# Fitting a nanobody to a β-strand site on alkyl hydroperoxide reductase C

A site built largely from β-strands poses a problem of both geometry and chemistry. Its backbone accepts hydrogen bonds only from well-aligned partners, while its side chains place oily and charged groups close together. Here the site belonged to bacterial alkyl hydroperoxide reductase C, and the binder was a nanobody. All structures and outcomes below were computed, and none was measured in an assay.

Target sequence: MSRSQTVINGIIIPSEWNEKGEIQNIAIVTFDEDTFLISRNNHAKTLMNSLRKTVTLSGKVSMKGIRKEICISKFQIHEP

Starting nanobody: QVQLQESGGGLVQAGDSLRLSCAASGRTSGINEMGWFRQAPGKEREFVAASYRGTDYADSVKGRFTISRNNAKNTVYLQMNSLKPEDTAVYYCVALRFESRGGGNVLDASVYWGQGTQVTVSS

A model of the two together, with the target as the first chain:
Amino acid sequence: MSRSQTVINGIIIPSEWNEKGEIQNIAIVTFDEDTFLISRNNHAKTLMNSLRKTVTLSGKVSMKGIRKEICISKFQIHEP
Amino acid sequence: QVQLQESGGGLVQAGDSLRLSCAASGRTSGINEMGWFRQAPGKEREFVAASYRGTDYADSVKGRFTISRNNAKNTVYLQMNSLKPEDTAVYYCVALRFESRGGGNVLDASVYWGQGTQVTVSS
């Protein structure tokens, strides 16, 4: 029996840029060297201001080709 | 694959300096960012400094820590001056390797972490 929600702890990094060098997408990278693309939604838009911060994401994970992708339903930014 | 080897940690007194080093080996072409994170007991791993086209620092270390990079040696350094007990942590080297995918603006990112080196600052 599988759960529809996955919890991921990691660091927010950029993953896609436009021709002007502006960040178009982000990813989360984990402390065990995994990478999840982040689906565009309002949460992802908010997290674009949190590059290199440690966060905990909750959401649905799917495959986009050979890459894992999370659609965020909840997040927490960890402050020092 | 990229392997990161940290060195330079230790036990020092408040006000002392330390210099950390991290050498990257393996498939190092395409590493566009190297940097440092740290983790104190019971806390989340937090950003310290990054070197890419320029440099970036956490507010808590700005003015005290300096990151530098020797690209010929694939090595990044962290000079830590005016150390405080709150700087006590395991310091992890990180490397971000980007590869262009599909010949466009989409970059495929990989992250690599070092094993960590302990820095302990006694008061």
């Amino acid at each position: 029996m599988s759960r529809s929600q996955t919890v991921i702890n990691g660091i927010i990094i950029p993953s896609e840029w436009n021709e002007k060098g502006e960040i178009q997408n982000i990813a989360i990278v984990t402390f065990d060297e995994d990478t999840f693309l982040i689906s565009r939604n309002n949460h992802a838009k908010t997290l674009m201001n949190s590059l290199r911060k440690t966060v905990t994401l909750s959401g649905k994970v799917s495959m986009k080709g050979i890459r894992k992708e999370i659609c965020i339903s909840k997040f927490q930014i960890h402050e020092p | 694959q990229v392997q990161l080897q940290e060195s330079g940690g230790g036990l020092v007194q408040a006000g002392d300096s330390l210099r950390l080093s991290c050498a990257a080996s393996g498939r190092t072409s395409g590493i566009n960012e190297m940097g440092w994170f740290r983790q104190a007991p019971g806390k989340e791993r937090e950003f310290v400094a990054a070197s890419y086209r320029g440099t970036d620092y956490a507010d808590s270390v700005k003015g005290r820590f300096t990151i530098s990079r020797n690209n010929a040696k694939n090595t990044v350094y962290l000079q830590m001056n005016s150390l405080k007990p709150e700087d006590t942590a395991v310091y992890y080297c990180v490397a971000l390797r980007f590869e262009s995918r599909g010949g466009g603006n989409v970059l495929d990112a990989s992250v690599y972490w070092g094993q960590g080196t302990q820095v302990t600052v006694s008061s």

Numbering runs sequentially along each chain and follows no antibody scheme. Each trial mutated the best design so far and was compared with it.

## Trial 1: V106F

V106F ranked far worse. The valine, in the binder's CDR3 loop, had rested against target E16, and with phenylalanine the complex could not be modelled reliably. The ring may have been too bulky for the loop as it was then arranged.

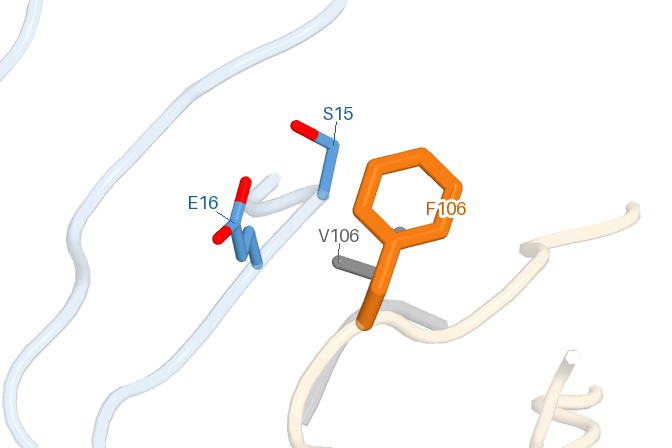
V106F near target S15 and E16, with the old side chain gray, the new one orange and target residues blue. Throughout, dashed lines are the polar contacts of just the one model drawn; the text counts only contacts that most of the models share.

## Trial 2: L107F

L107F outperformed the starting design in silico and was carried forward. Like leucine, this CDR3 phenylalanine formed a backbone hydrogen bond with target S15 and lay against target W17. Binder F98 also gained contact with target I13. A broader ring plausibly covered the tryptophan better.

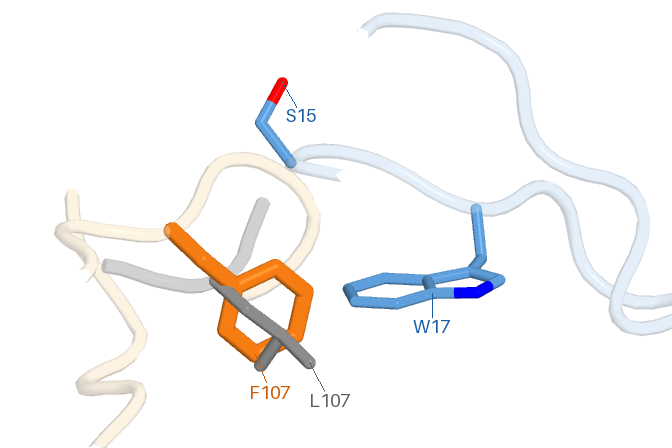
L107F with target S15 and W17.

## Trial 3: S110N

With S110N, the design ranked far worse. This CDR3 serine had only grazed target T35, and the asparagine variant had no dependable binding geometry. So faint a contact does not explain the loss.

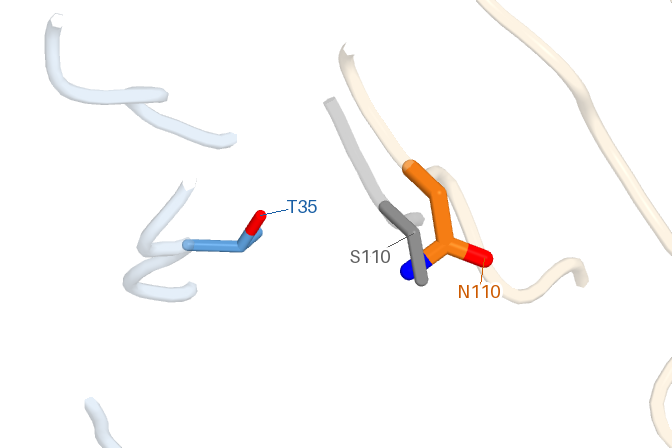
S110N beside target T35.

## Trial 4: L96A

L96A underperformed by a wide margin in silico. The CDR3 leucine had made hydrophobic contact with target I13, whereas the alanine variant could not be placed with confidence. A lone methyl group probably left that space underfilled.

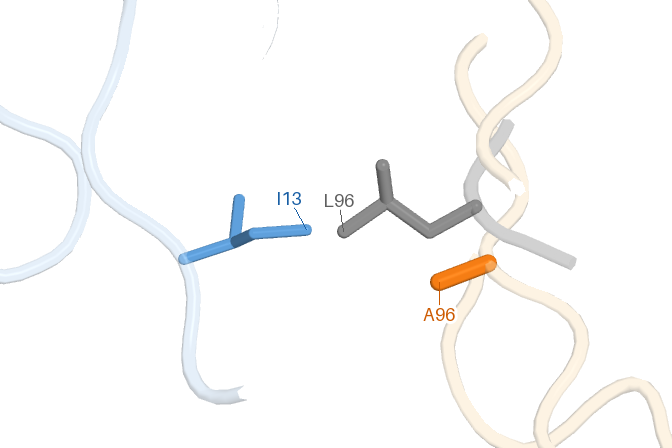
L96A near target I13.

## Trial 5: D56Q

D56Q ranked far worse. The aspartate, in CDR2, had formed a salt bridge with target R52, and no credible complex emerged with glutamine. An amide can donate and accept hydrogen bonds but cannot offset arginine's charge, which was the likely difficulty.

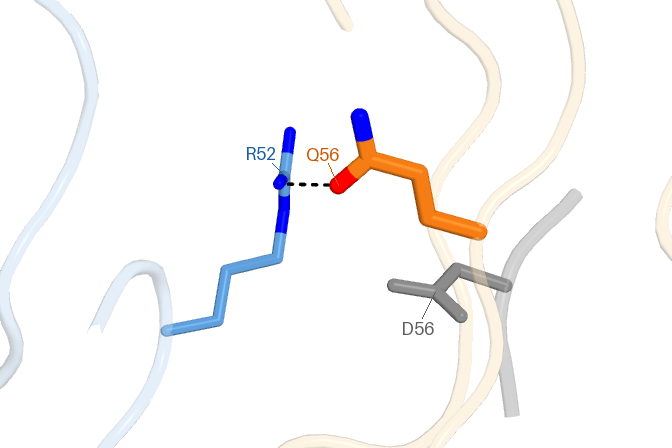
D56Q facing target R52.

## Trial 6: Y52N/D108I

Y52N/D108I ranked better and became the best design so far. Binder position 52, in CDR2, only brushed target R52 before and after. In CDR3, D108 gave up a salt bridge with target R67, while I108 met target I13, S15 and T35 and hydrogen-bonded through its backbone to S15 and R67.

Binder F107 lost its contacts with target S15 and W17, and binder V106 now lay against W17 and paired with its backbone. The loop had apparently changed register along the strand. Isoleucine suits strands and nonpolar neighbours, but neither mutation was tested alone, so the credit cannot be divided.

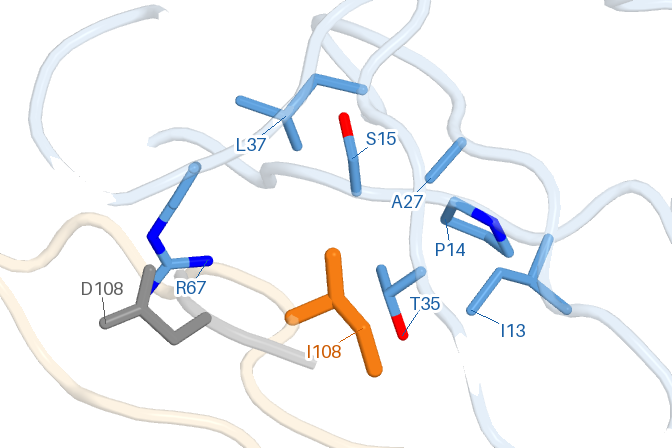
D108I among target I13, P14, S15, T35 and R67.

## Trial 7: N105Y

N105Y ranked about level with the best design so far and was not kept. The CDR3 asparagine had skimmed target residues E16 through E19, while tyrosine settled against E16, W17 and N18. Fuller contact here brought no predicted gain.

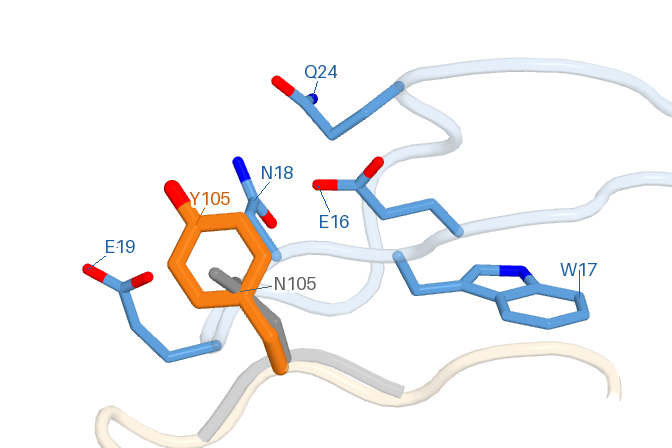
N105Y along target E16, W17, N18 and E19.

## Trial 8: V106F

On this background, V106F left the ranking essentially unchanged and was not adopted. The backbone hydrogen bond with target W17 survived, although valine's side-chain contact with it did not. The same mutation had been very costly in trial 1, so the rearranged CDR3 had presumably made room for the ring.

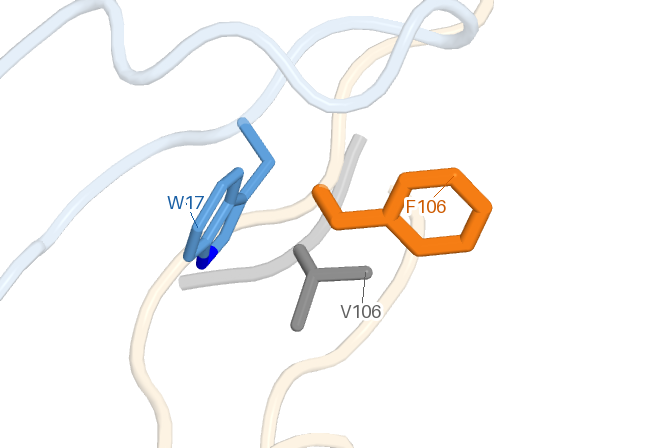
V106F beside target W17.

## Trial 9: V111T

V111T underperformed heavily in silico. This CDR3 valine had nestled against target V29 and E33, and the threonine variant had no reliable placement. The two side chains are nearly the same shape, which points to the cost of burying a hydroxyl where a methyl had been.

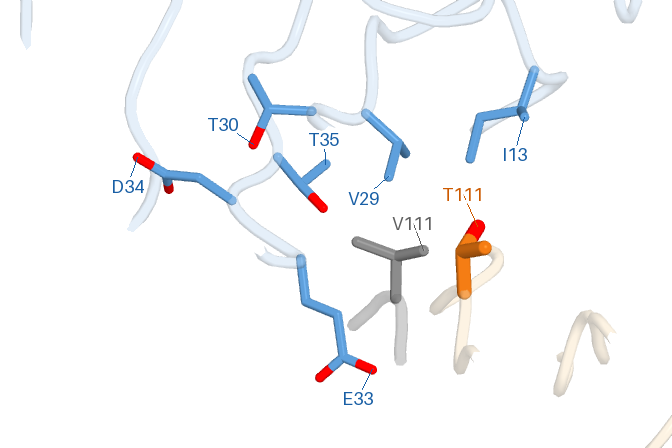
V111T near target V29, E33 and T35.

## Trial 10: D56P/F107L

The pair D56P/F107L ranked far worse. Binder D56 had held its salt bridge with target R52, and F107 had leaned on target E16. The variant's binding mode was uncertain. Proline removed the charge and constrained the CDR2 backbone, making it a plausible cause, though leucine may have contributed.

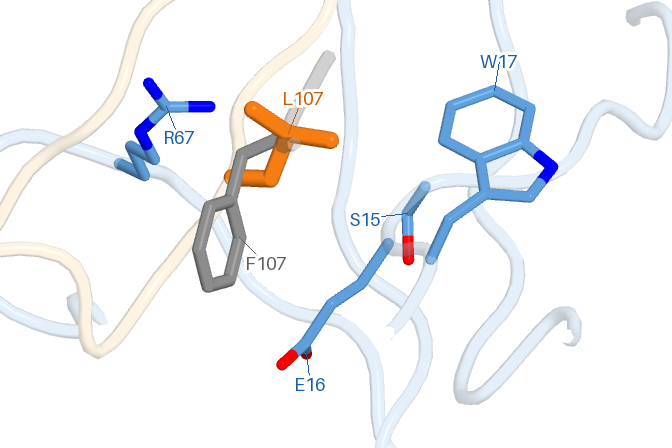
F107L near target S15, E16, W17 and R67, with the variant laid onto the earlier design's pose.

## Trial 11: F107Q

F107Q outperformed the best design so far in silico and replaced it. Phenylalanine had pressed against target E16, whereas glutamine made only light contact with target S15, E16 and R67. In the binder's framework, F37 gained target V29, while E44 and R45 traded target T54 and H78 for F31 and E33.

Position 107 had lain against the tryptophan when phenylalanine helped in trial 2. Now that it faced polar and charged neighbours, an amide was probably the better match.

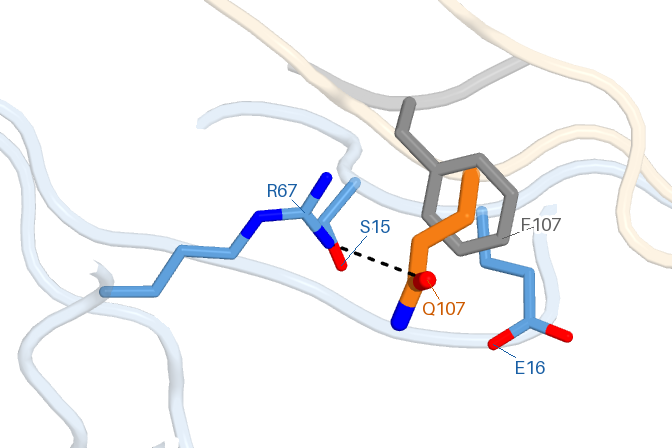
F107Q with target S15, E16 and R67.

## Trial 12: A50R/I108Y

A50R/I108Y ranked far worse. Binder A50, in CDR2, had sat at the edge of target R52, and I108 had lain against target S15 and paired with its backbone. No trustworthy complex was obtained. Repulsion between arginines or crowding by tyrosine could each have been responsible.

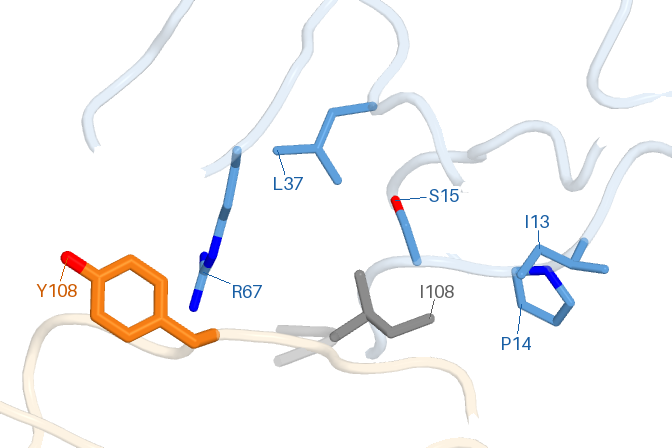
I108Y near target I13, S15, L37 and R67, with the variant laid onto the earlier design's pose.

## Trial 13: R53I/D56A

In silico, R53I/D56A underperformed badly. In CDR2, R53 had spanned target W17 and G21, while isoleucine reached only W17. A56 could not replace the salt bridge with target R52, and binder G104 lost its backbone hydrogen bond with target E19. Either mutation could have driven the decline.

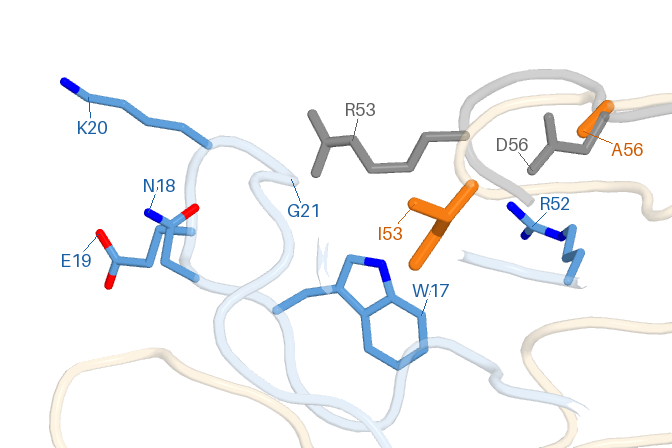
R53I/D56A with target W17, G21 and R52.

## Trial 14: G104T

With G104T, the ranking was far worse. The CDR3 glycine had paired with the backbone of target E19. Threonine touched E19 without that hydrogen bond, and the binder shifted on the target. Glycine may have allowed a backbone shape that a β-branched residue could not adopt.

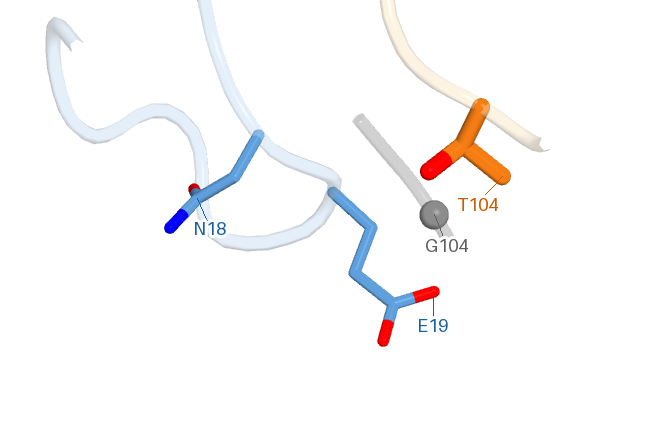
G104T beside target N18 and E19.

## Trial 15: L96F

L96F ranked worse. The ring still met target I13, but the framework contacts gained in trial 11 were lost. With alanine apparently too small and phenylalanine perhaps too broad, this position seemed to need leucine's intermediate size.

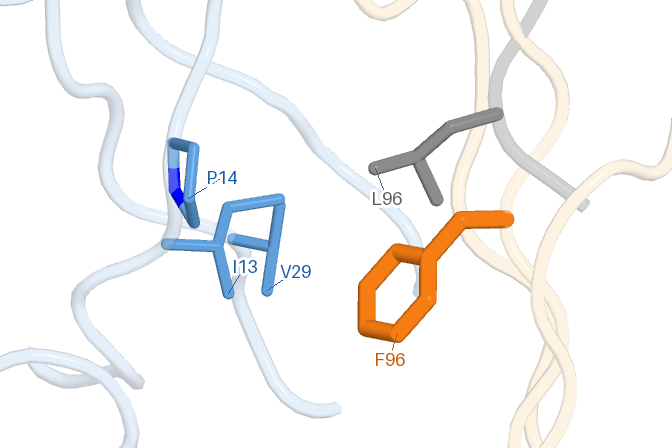
L96F among target I13, P14 and V29.

## Trial 16: R53K

R53K underperformed by a large margin in silico. Lysine kept the positive charge and the contact with target G21 but lost target W17, and the framework contacts rearranged. Charge alone was evidently insufficient, perhaps because lysine lacks arginine's flat guanidinium group.

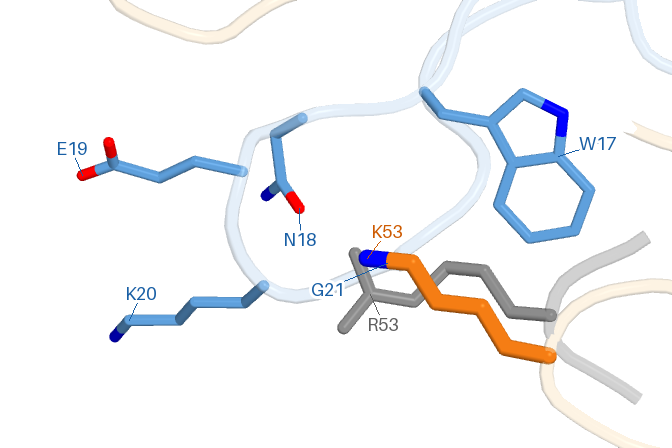
R53K near target W17 and G21.

## Trial 17: A50V/F98H

A50V/F98H ranked worse. Valine, like alanine, only brushed target R52. In CDR3, F98 had covered target S15 and W17, while the smaller, more polar histidine retained only W17. The binder shifted, and its CDR1 residue E33 lost a salt bridge with target R52. The two mutations' effects could not be separated.

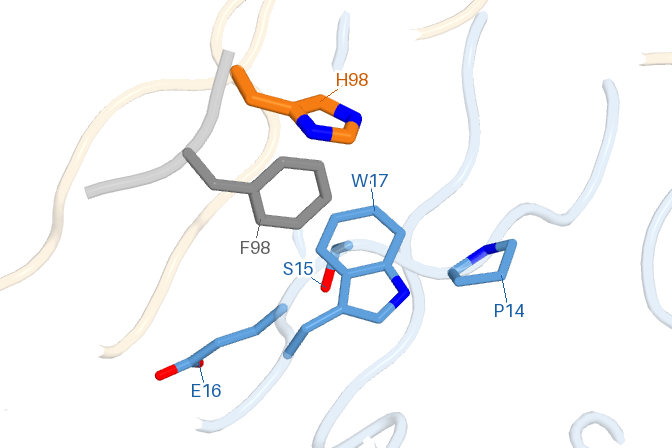
F98H with target S15, E16 and W17.

## Trial 18: R53Y

R53Y ranked about the same and was not retained. Tyrosine reached both target W17 and G21, as arginine had and as isoleucine and lysine had not. This suggested that the position called for a long, flat side chain more than for a charge.

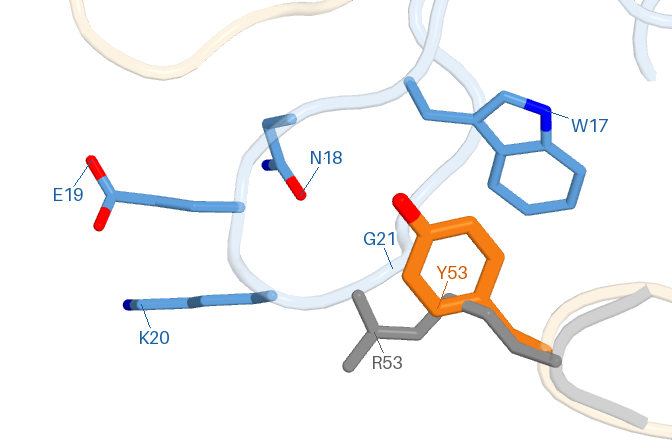
R53Y alongside target W17 and G21.

## The final design

The best design overall came from trial 11 and differed from the start by Y52N/L107Q/D108I. It ranked far better than the starting nanobody, and its interface was predicted with confidence.

Final nanobody: QVQLQESGGGLVQAGDSLRLSCAASGRTSGINEMGWFRQAPGKEREFVAASNRGTDYADSVKGRFTISRNNAKNTVYLQMNSLKPEDTAVYYCVALRFESRGGGNVQIASVYWGQGTQVTVSS

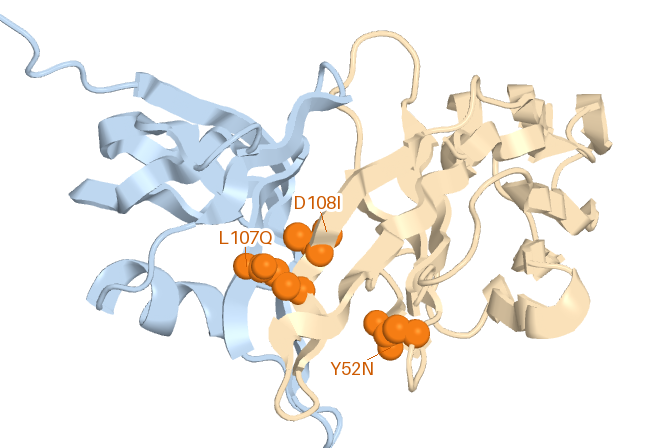
The whole final complex, with the target pale blue, the binder pale orange and side chains that differ from the start as orange spheres.

## What the target wants from a binder

The predictions favor a CDR3 that runs along the target's strand, with the backbones of binder G104, V106 and I108 hydrogen-bonded to target E19, W17 and S15. In that register they favor glycine at 104, a polar glutamine at 107 and isoleucine at 108, the last introduced together with N52. Positions 105 and 106 tolerated aromatic rings without benefit.

They also favor closely fitted nonpolar side chains: binder L96 against target I13, V111 against target V29, and F98 over target S15 and W17. Framework F37 and W113 extended this patch around target V29. Binder position 53 appears to need a long, flat group, arginine or tyrosine, spanning target W17 and G21.

Target R52 is predicted to prefer acidic partners, here binder E33 and D56, and every variant lacking D56 ranked far worse. The predictions argue against removing that charge, resizing L96, putting a hydroxyl at 111, or introducing lysine at 53, threonine at 104 or asparagine at 110.